Fitting a nanobody to a helix and a strand

How does one protein grip both an oily helix face, which calls for well-fitted side chains, and a strand edge, which calls for backbone hydrogen bonds? That is the problem a gelsolin-like domain-containing protein from a Candidatus Lokiarchaeota archaeon poses for our nanobody. All the structures and binding changes here are computed, with nothing measured at the bench.

Here is the target: MSMLEKQFLLFKIEEENEDFVEIEVEDGPIHMLLDKFFIFIIVDPEEKKIWIWHGENASIRKKFIAAQKAPEIRDNYGVDFKITAIDEGSEPSEFKKLVGL

And here is the starting nanobody: QVQLQESGGGLVQPGGSLRLSCAASGGTSRTIFMSWVRQAPGEGREWVSSIDGSSGDTFYADSVKGRFTIARDNVKNTLYLLMDSLKSDDTAVYYCAKVVRSPDGEVDIHWGQGTQVTVSS

Predicted complex (target, then binder):
Amino acid sequence: MSMLEKQFLLFKIEEENEDFVEIEVEDGPIHMLLDKFFIFIIVDPEEKKIWIWHGENASIRKKFIAAQKAPEIRDNYGVDFKITAIDEGSEPSEFKKLVGL
Amino acid sequence: QVQLQESGGGLVQPGGSLRLSCAASGGTSRTIFMSWVRQAPGEGREWVSSIDGSSGDTFYADSVKGRFTIARDNVKNTLYLLMDSLKSDDTAVYYCAKVVRSPDGEVDIHWGQGTQVTVSS
Repeated sequence: MSMLEKQFLLFKIEEENEDFVEIEVEDGPIHMLLDKFFIFIIVDPEEKKIWIWHGENASIRKKFIAAQKAPEIRDNYGVDFKITAIDEGSEPSEFKKLVGL
Repeated sequence: QVQLQESGGGLVQPGGSLRLSCAASGGTSRTIFMSWVRQAPGEGREWVSSIDGSSGDTFYADSVKGRFTIARDNVKNTLYLLMDSLKSDDTAVYYCAKVVRSPDGEVDIHWGQGTQVTVSS
């Protein structure tokens, strides 16, 4: 069993390099790391989900990068992971529980 | 099943113009946006332009702003890229992409096969 089944991974989308950077998730709630100007990808290994969280002010370029990179991140986990995009302010309850909202 | 087919590429001299087309068919999910992306030999993919599926707002990379125009014909289900004032740096394979979202938020991206644009004297 890998640590991925026990821990969330958080990635922040960056326009400059059309890439992403992994953000360390400490013991605090994930929602404190989210920023309205950015897009984040959250991997939940237990529920086999990859969430694309769109900050309210994130650019369409960031949204396109995330749509491209989320499947690449999924390839490291399994084809049964579902990729879902959600918007700041309209988060479903499942996601709110995940990030401590 | 969304299918995308690009056309309109070719050989053109510097300063010339081309119009790329991307015919879309299939699929029932809502379009979030469509984009043009290019890839020059030996390089990674470079975002060129996007158009929002709902508002129709357009966005451009700095390298093409003022020279390229993205447009969509919803009746023909076709995305266009009008390229003016072409430079050798614009030489690349140009891909059309369509990002869609289901009502439950599930996201898919669909790509065309690409069309070659070559700007050479």

Numbering runs sequentially along each chain, without an antibody scheme. The target's helix presents Ile60, Lys63, Phe64 and Ala67, and nanobody framework and loop residues gather around that phenylalanine. The nanobody's third binding loop, CDR3, runs along target strand residues Lys82 to Asp87.

We begin with p.Ser35Ile, in CDR1, where serine lies against target Phe64. Given this mutation, the variant is expected to bind far less well than the start, which remains our working design. No reliable arrangement of the complex emerges; perhaps a branched side chain crowds the ring.

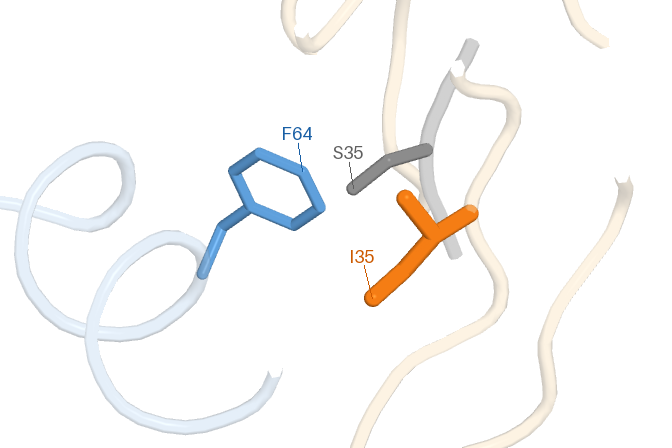
Here is p.Ser35Ile beside target Phe64, with the old side chain gray, the new one orange and the target blue. Throughout, dashed lines are the polar contacts of just the one model drawn; the description keeps to bonds found in a majority of the models.

Next is p.Gly105Leu, in CDR3, where glycine makes a backbone hydrogen bond with target Ala85. In sum, the prediction is a large improvement, and this becomes the working design. Leucine keeps the bond and rests on target Thr84, while binder Val107 gains side-chain contact with target Ile83. Nonpolar packing probably reinforces the backbone pairing.

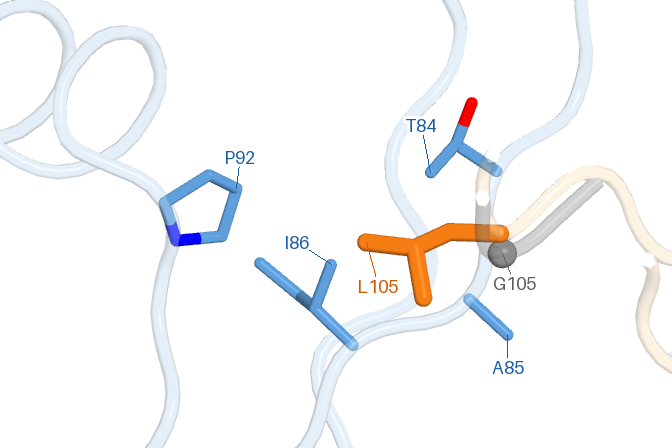
Here is p.Gly105Leu with target Thr84, Ala85, Ile86 and Pro92.

Now take p.Phe33Thr, replacing a CDR1 ring that touches target Ile60, Lys63 and Phe64. With this mutation, the modelled complex stays about as strong, and we keep phenylalanine. Threonine misses Lys63, but binder Ile32 picks it up, and binder Asp52 replaces Ser50 against target Ile60. The neighbors seem to compensate.

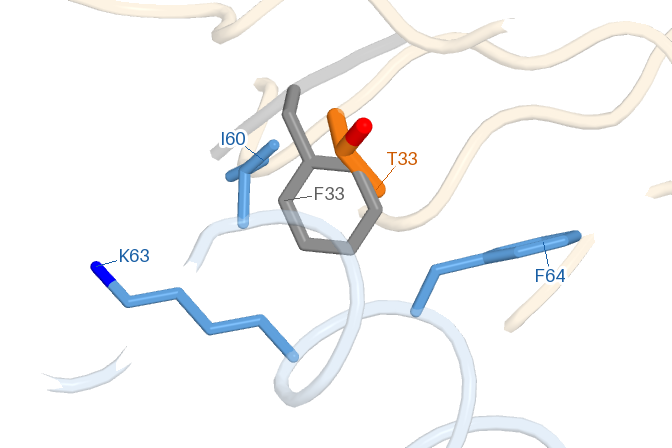
We see p.Phe33Thr with target Ile60, Lys63 and Phe64.

In p.Glu106Val, we change a CDR3 glutamate that leans on target Lys82. Honestly, the prediction looks like a wash, so glutamate stays. Valine touches the same lysine, suggesting that the negative charge adds little.

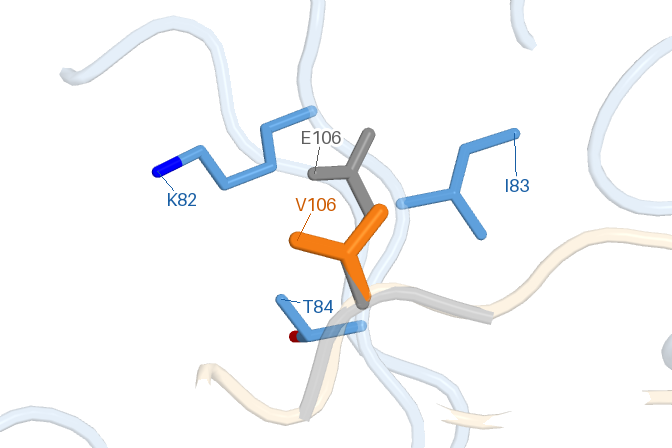
This is p.Glu106Val with target Lys82, Ile83 and Thr84.

What about p.Arg101Val? This CDR3 arginine forms a salt bridge with target Asp87 and a hydrogen bond to the backbone of target Ala85. Judged against the working design, predicted binding is greatly diminished, and we keep arginine. Valine makes no lasting contact, presumably because it lacks the reach, charge and hydrogen-bond donors.

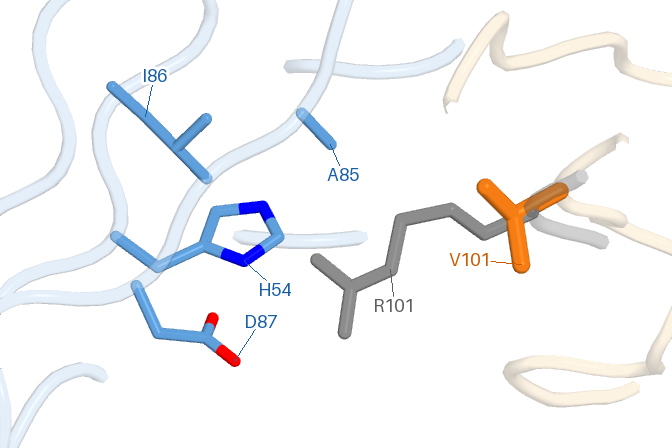
Here is p.Arg101Val with target His54, Ala85, Ile86 and Asp87.

With p.Val99Asp, we replace a CDR3 valine nestled against target Phe64 and Ala67. The calculation flags a possible large loss of affinity, so valine stays. The nanobody cannot be placed with confidence. Burying a carboxylate against nonpolar groups probably strips away its water with nothing in return.

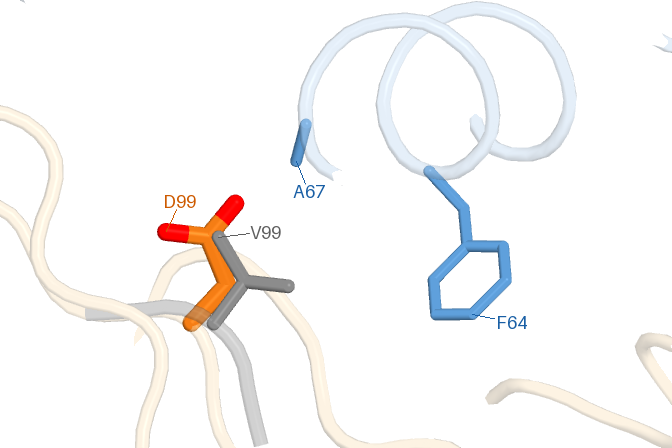
We see p.Val99Asp with target Phe64 and Ala67.

Then comes p.Arg30Gly, at a CDR1 arginine with no persistent target contact. Given this mutation, the variant is expected to roughly equal the working design, which we retain. Glycine makes no steady contact either, so the position seems to lie outside the interface.

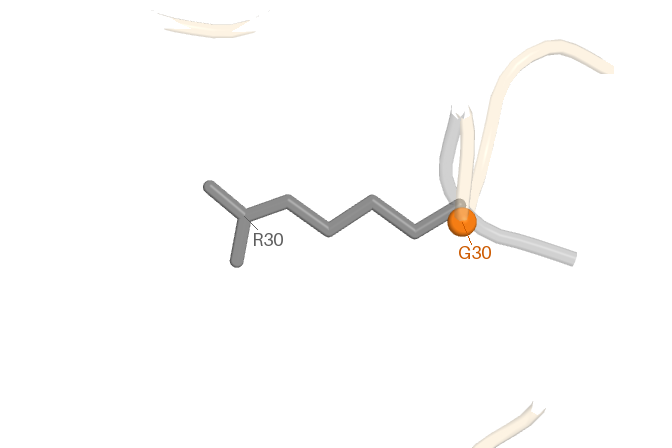
This is p.Arg30Gly, with no target residue near enough to draw.

Consider p.Leu105Asp, at the leucine that covers target Thr84 and pairs with the Ala85 backbone. The computed verdict is a large setback, and leucine stays. Aspartate only grazes the strand, and binder Asp104 loses a salt bridge to target Lys82. A second adjacent acid may prefer water and pull the loop away.

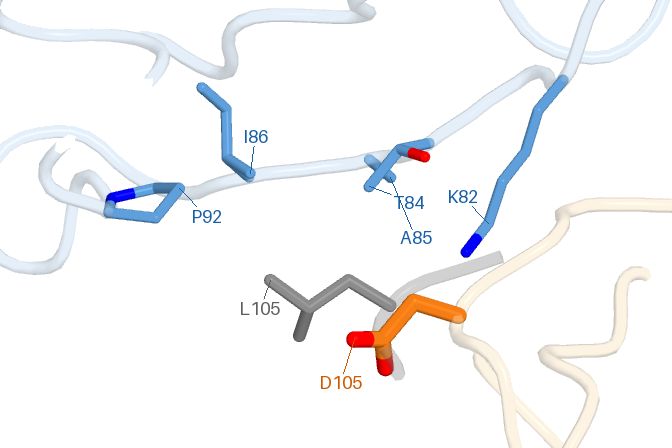
Here is p.Leu105Asp with target Lys82, Thr84, Ala85, Ile86 and Pro92.

We return to p.Ser35Ile, at the serine against target Phe64, now with binder Leu105 present. Owing to the mutation, the modelled complex weakens sharply, and we keep serine. Again there is no trustworthy structure, so better strand packing apparently cannot offset the suspected crowding.

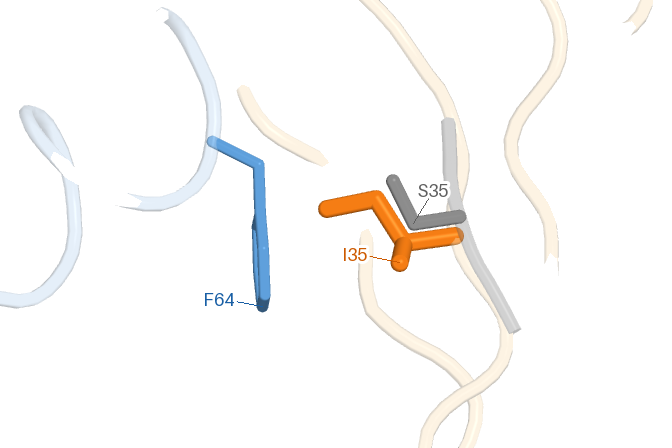
We see p.Ser35Ile with target Phe64.

Now p.Asp52Arg and p.Val99Leu come together. The CDR2 aspartate just brushes target Ile60, while the valine meets target Phe64 and Ala67. Frankly, this variant looks like a long step backward in predicted binding, and neither mutation is kept. No dependable contacts remain to explain it. Either larger side chain might crowd the helix, but we cannot separate them.

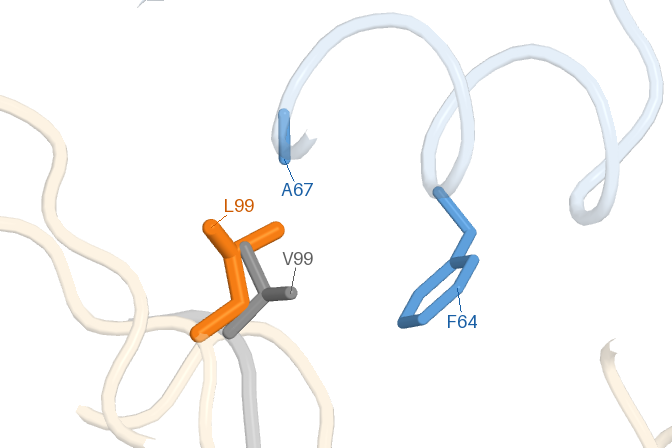
Of the pair, p.Val99Leu is shown, with target Phe64 and Ala67.

Next is p.Val107Leu. This CDR3 valine touches target Ile83 and Ala85 and shares a backbone hydrogen bond with Ile83. Compared with the working design, the mutation improves predicted binding, and we carry it forward. Leucine keeps the bond and the Ala85 contact, trading its packing against Ile83 for target Ala67. Its extra length plausibly lets it span strand and helix.

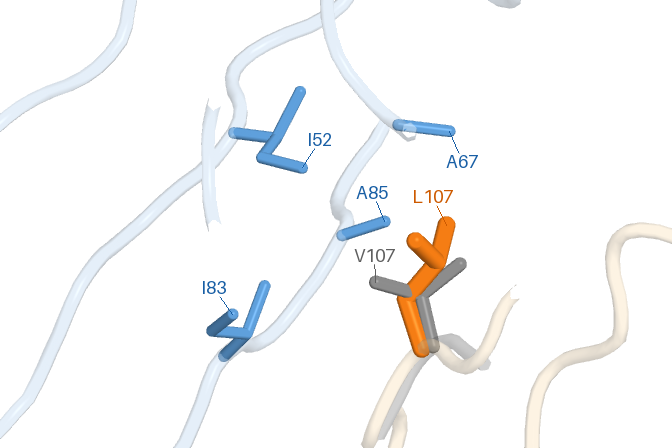
This is p.Val107Leu with target Ile52, Ala67, Ile83 and Ala85.

Take p.Phe33Leu with p.Ile109Leu. The phenylalanine lies across target Ile60, Lys63 and Phe64, and the CDR3 isoleucine touches Phe64. The calculation signals a possible affinity gain, and both join the working design. Binder Leu33 keeps the same partners, Leu109 shifts to target Gln68, and binder Asp52 settles against target Ile60. The fit around the helix may be easier, though neither mutation can claim the credit alone.

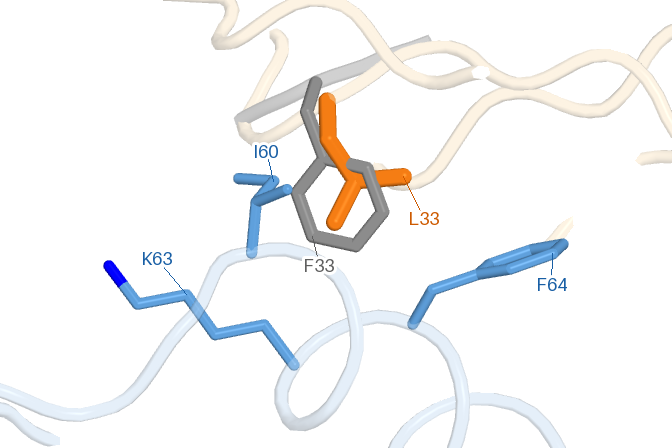
Of the pair, p.Phe33Leu is shown, with target Ile60, Lys63 and Phe64.

Now come p.Leu33Phe and p.Leu105Gly, restoring the starting residues where one leucine meets that helix patch and the other covers target Thr84. Given both, the variant is expected to fall far short of the working design, so the leucines stay. Phenylalanine keeps the helix partners, but binder Asp52 leaves target Ile60, and glycine retains only its backbone bond. Uncovering Thr84 probably contributes.

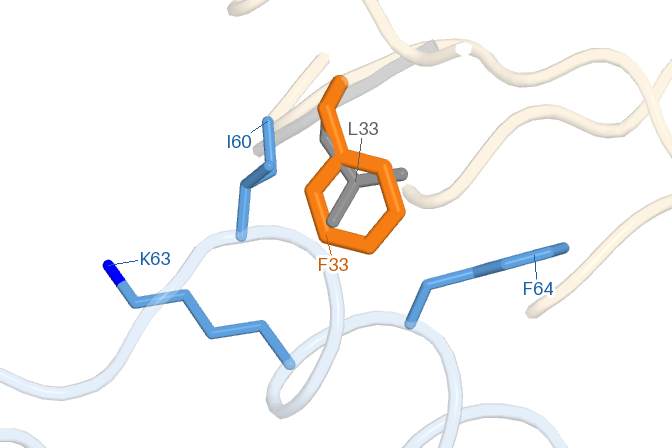
Here is p.Leu33Phe with target Ile60, Lys63 and Phe64.

The pair p.Leu33Met and p.Leu105Gly replaces the same leucines on helix and strand. In short, a large setback is predicted, and we keep neither. Methionine preserves the helix contacts, while glycine again gives up target Thr84. Since position 105 mattered greatly on its own, the shared glycine is the likelier cause.

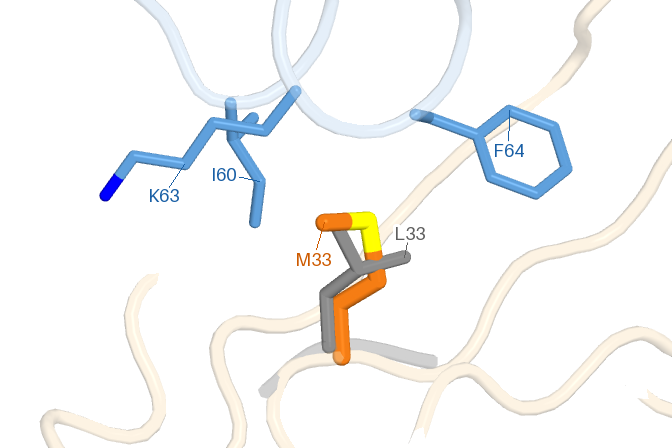
We see p.Leu33Met with target Ile60, Lys63 and Phe64.

In p.Leu33Tyr with p.Phe59Tyr, we change the helix-facing leucine and a CDR2 ring touching target Ile60. Owing to the pair, the modelled complex weakens, and we set it aside. Both tyrosines keep the old partners, and binder Tyr33 adds hydrogen bonds to the target backbone at Lys63 and Phe64, while binder Asp52 loses Ile60. Burying hydroxyls may cost more than those bonds repay, though either mutation could be responsible.

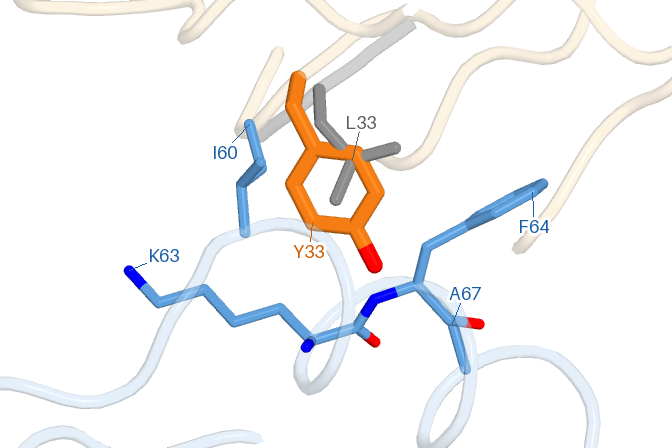
This is p.Leu33Tyr with target Ile60, Lys63, Phe64 and Ala67.

What about p.Leu107Met, at the leucine spanning target Ala67 and Ala85? Honestly, predicted binding looks much the same, so leucine stays. Methionine keeps those contacts and the backbone bond, and also lies against target Ile83. A flexible chain of similar size seems to serve equally well.

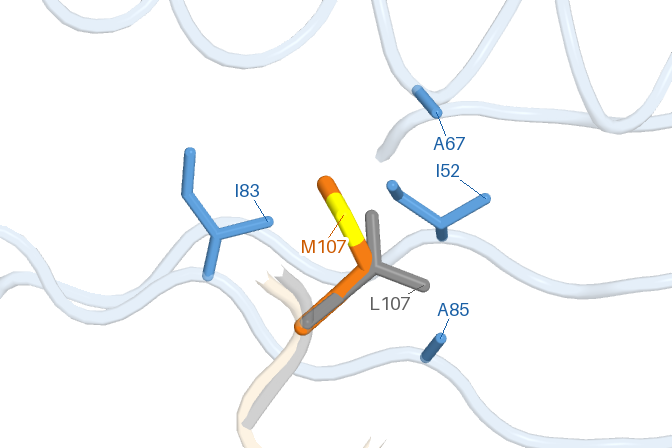
Here is p.Leu107Met with target Ile52, Ala67, Ile83 and Ala85.

Consider p.Leu107Trp, at that same leucine, whose backbone pairs with target Ile83. Judged against the working design, predicted binding is far poorer, and we keep leucine. Tryptophan touches target His54, Lys63 and Ala85 but loses the backbone bond. Binder Arg101 lets go of target Ala85, and binder Leu105 of target Thr84. The bulky ring probably pries the loop off the strand.

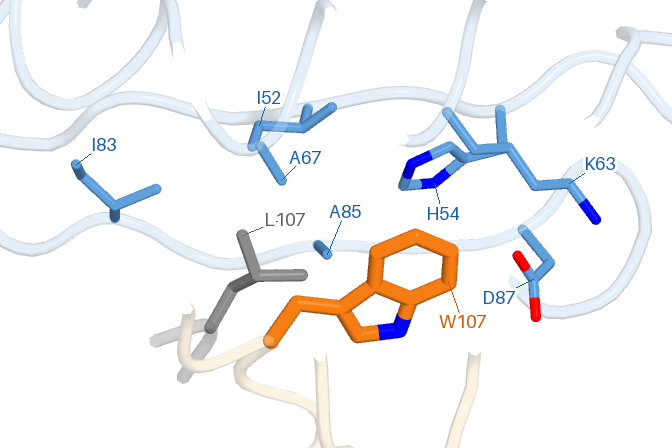
We see p.Leu107Trp among target residues including His54, Lys63, Ile83 and Ala85.

The best design overall carries p.Phe33Leu, p.Gly105Leu, p.Val107Leu and p.Ile109Leu. It is predicted to bind far better than the start, with a confidently modelled interface.

Its sequence is: QVQLQESGGGLVQPGGSLRLSCAASGGTSRTILMSWVRQAPGEGREWVSSIDGSSGDTFYADSVKGRFTIARDNVKNTLYLLMDSLKSDDTAVYYCAKVVRSPDLELDLHWGQGTQVTVSS

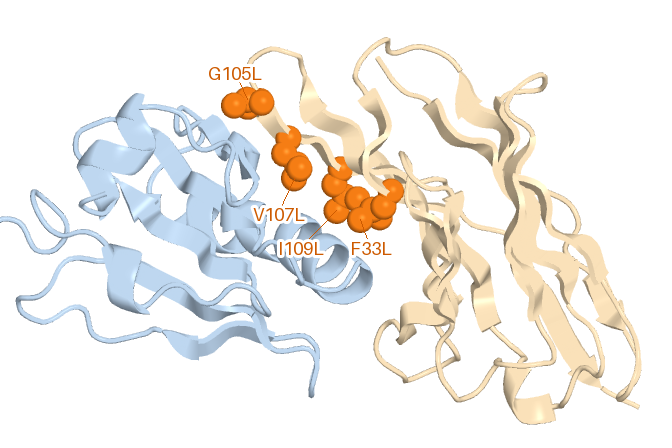
The whole final complex has the target pale blue, the binder pale orange and the side chains that differ from the start as orange spheres.

So what does this target want? Along its strand, the predictions favor backbone pairing from binder positions 105 and 107, supported by medium-sized nonpolar side chains: leucine at 105, and leucine or methionine at 107. They also favor binder Arg101 reaching target Asp87. Around target Phe64, they favor a snug, largely nonpolar pocket that retains the binder's small Ser35 and Val99, with leucines at 33 and 109 helping as a pair. Binder positions 30 and 106 appear tolerant. The predictions argue against isoleucine at 35, aspartate at 99 or 105, glycine at 105, and a ring as large as tryptophan at 107.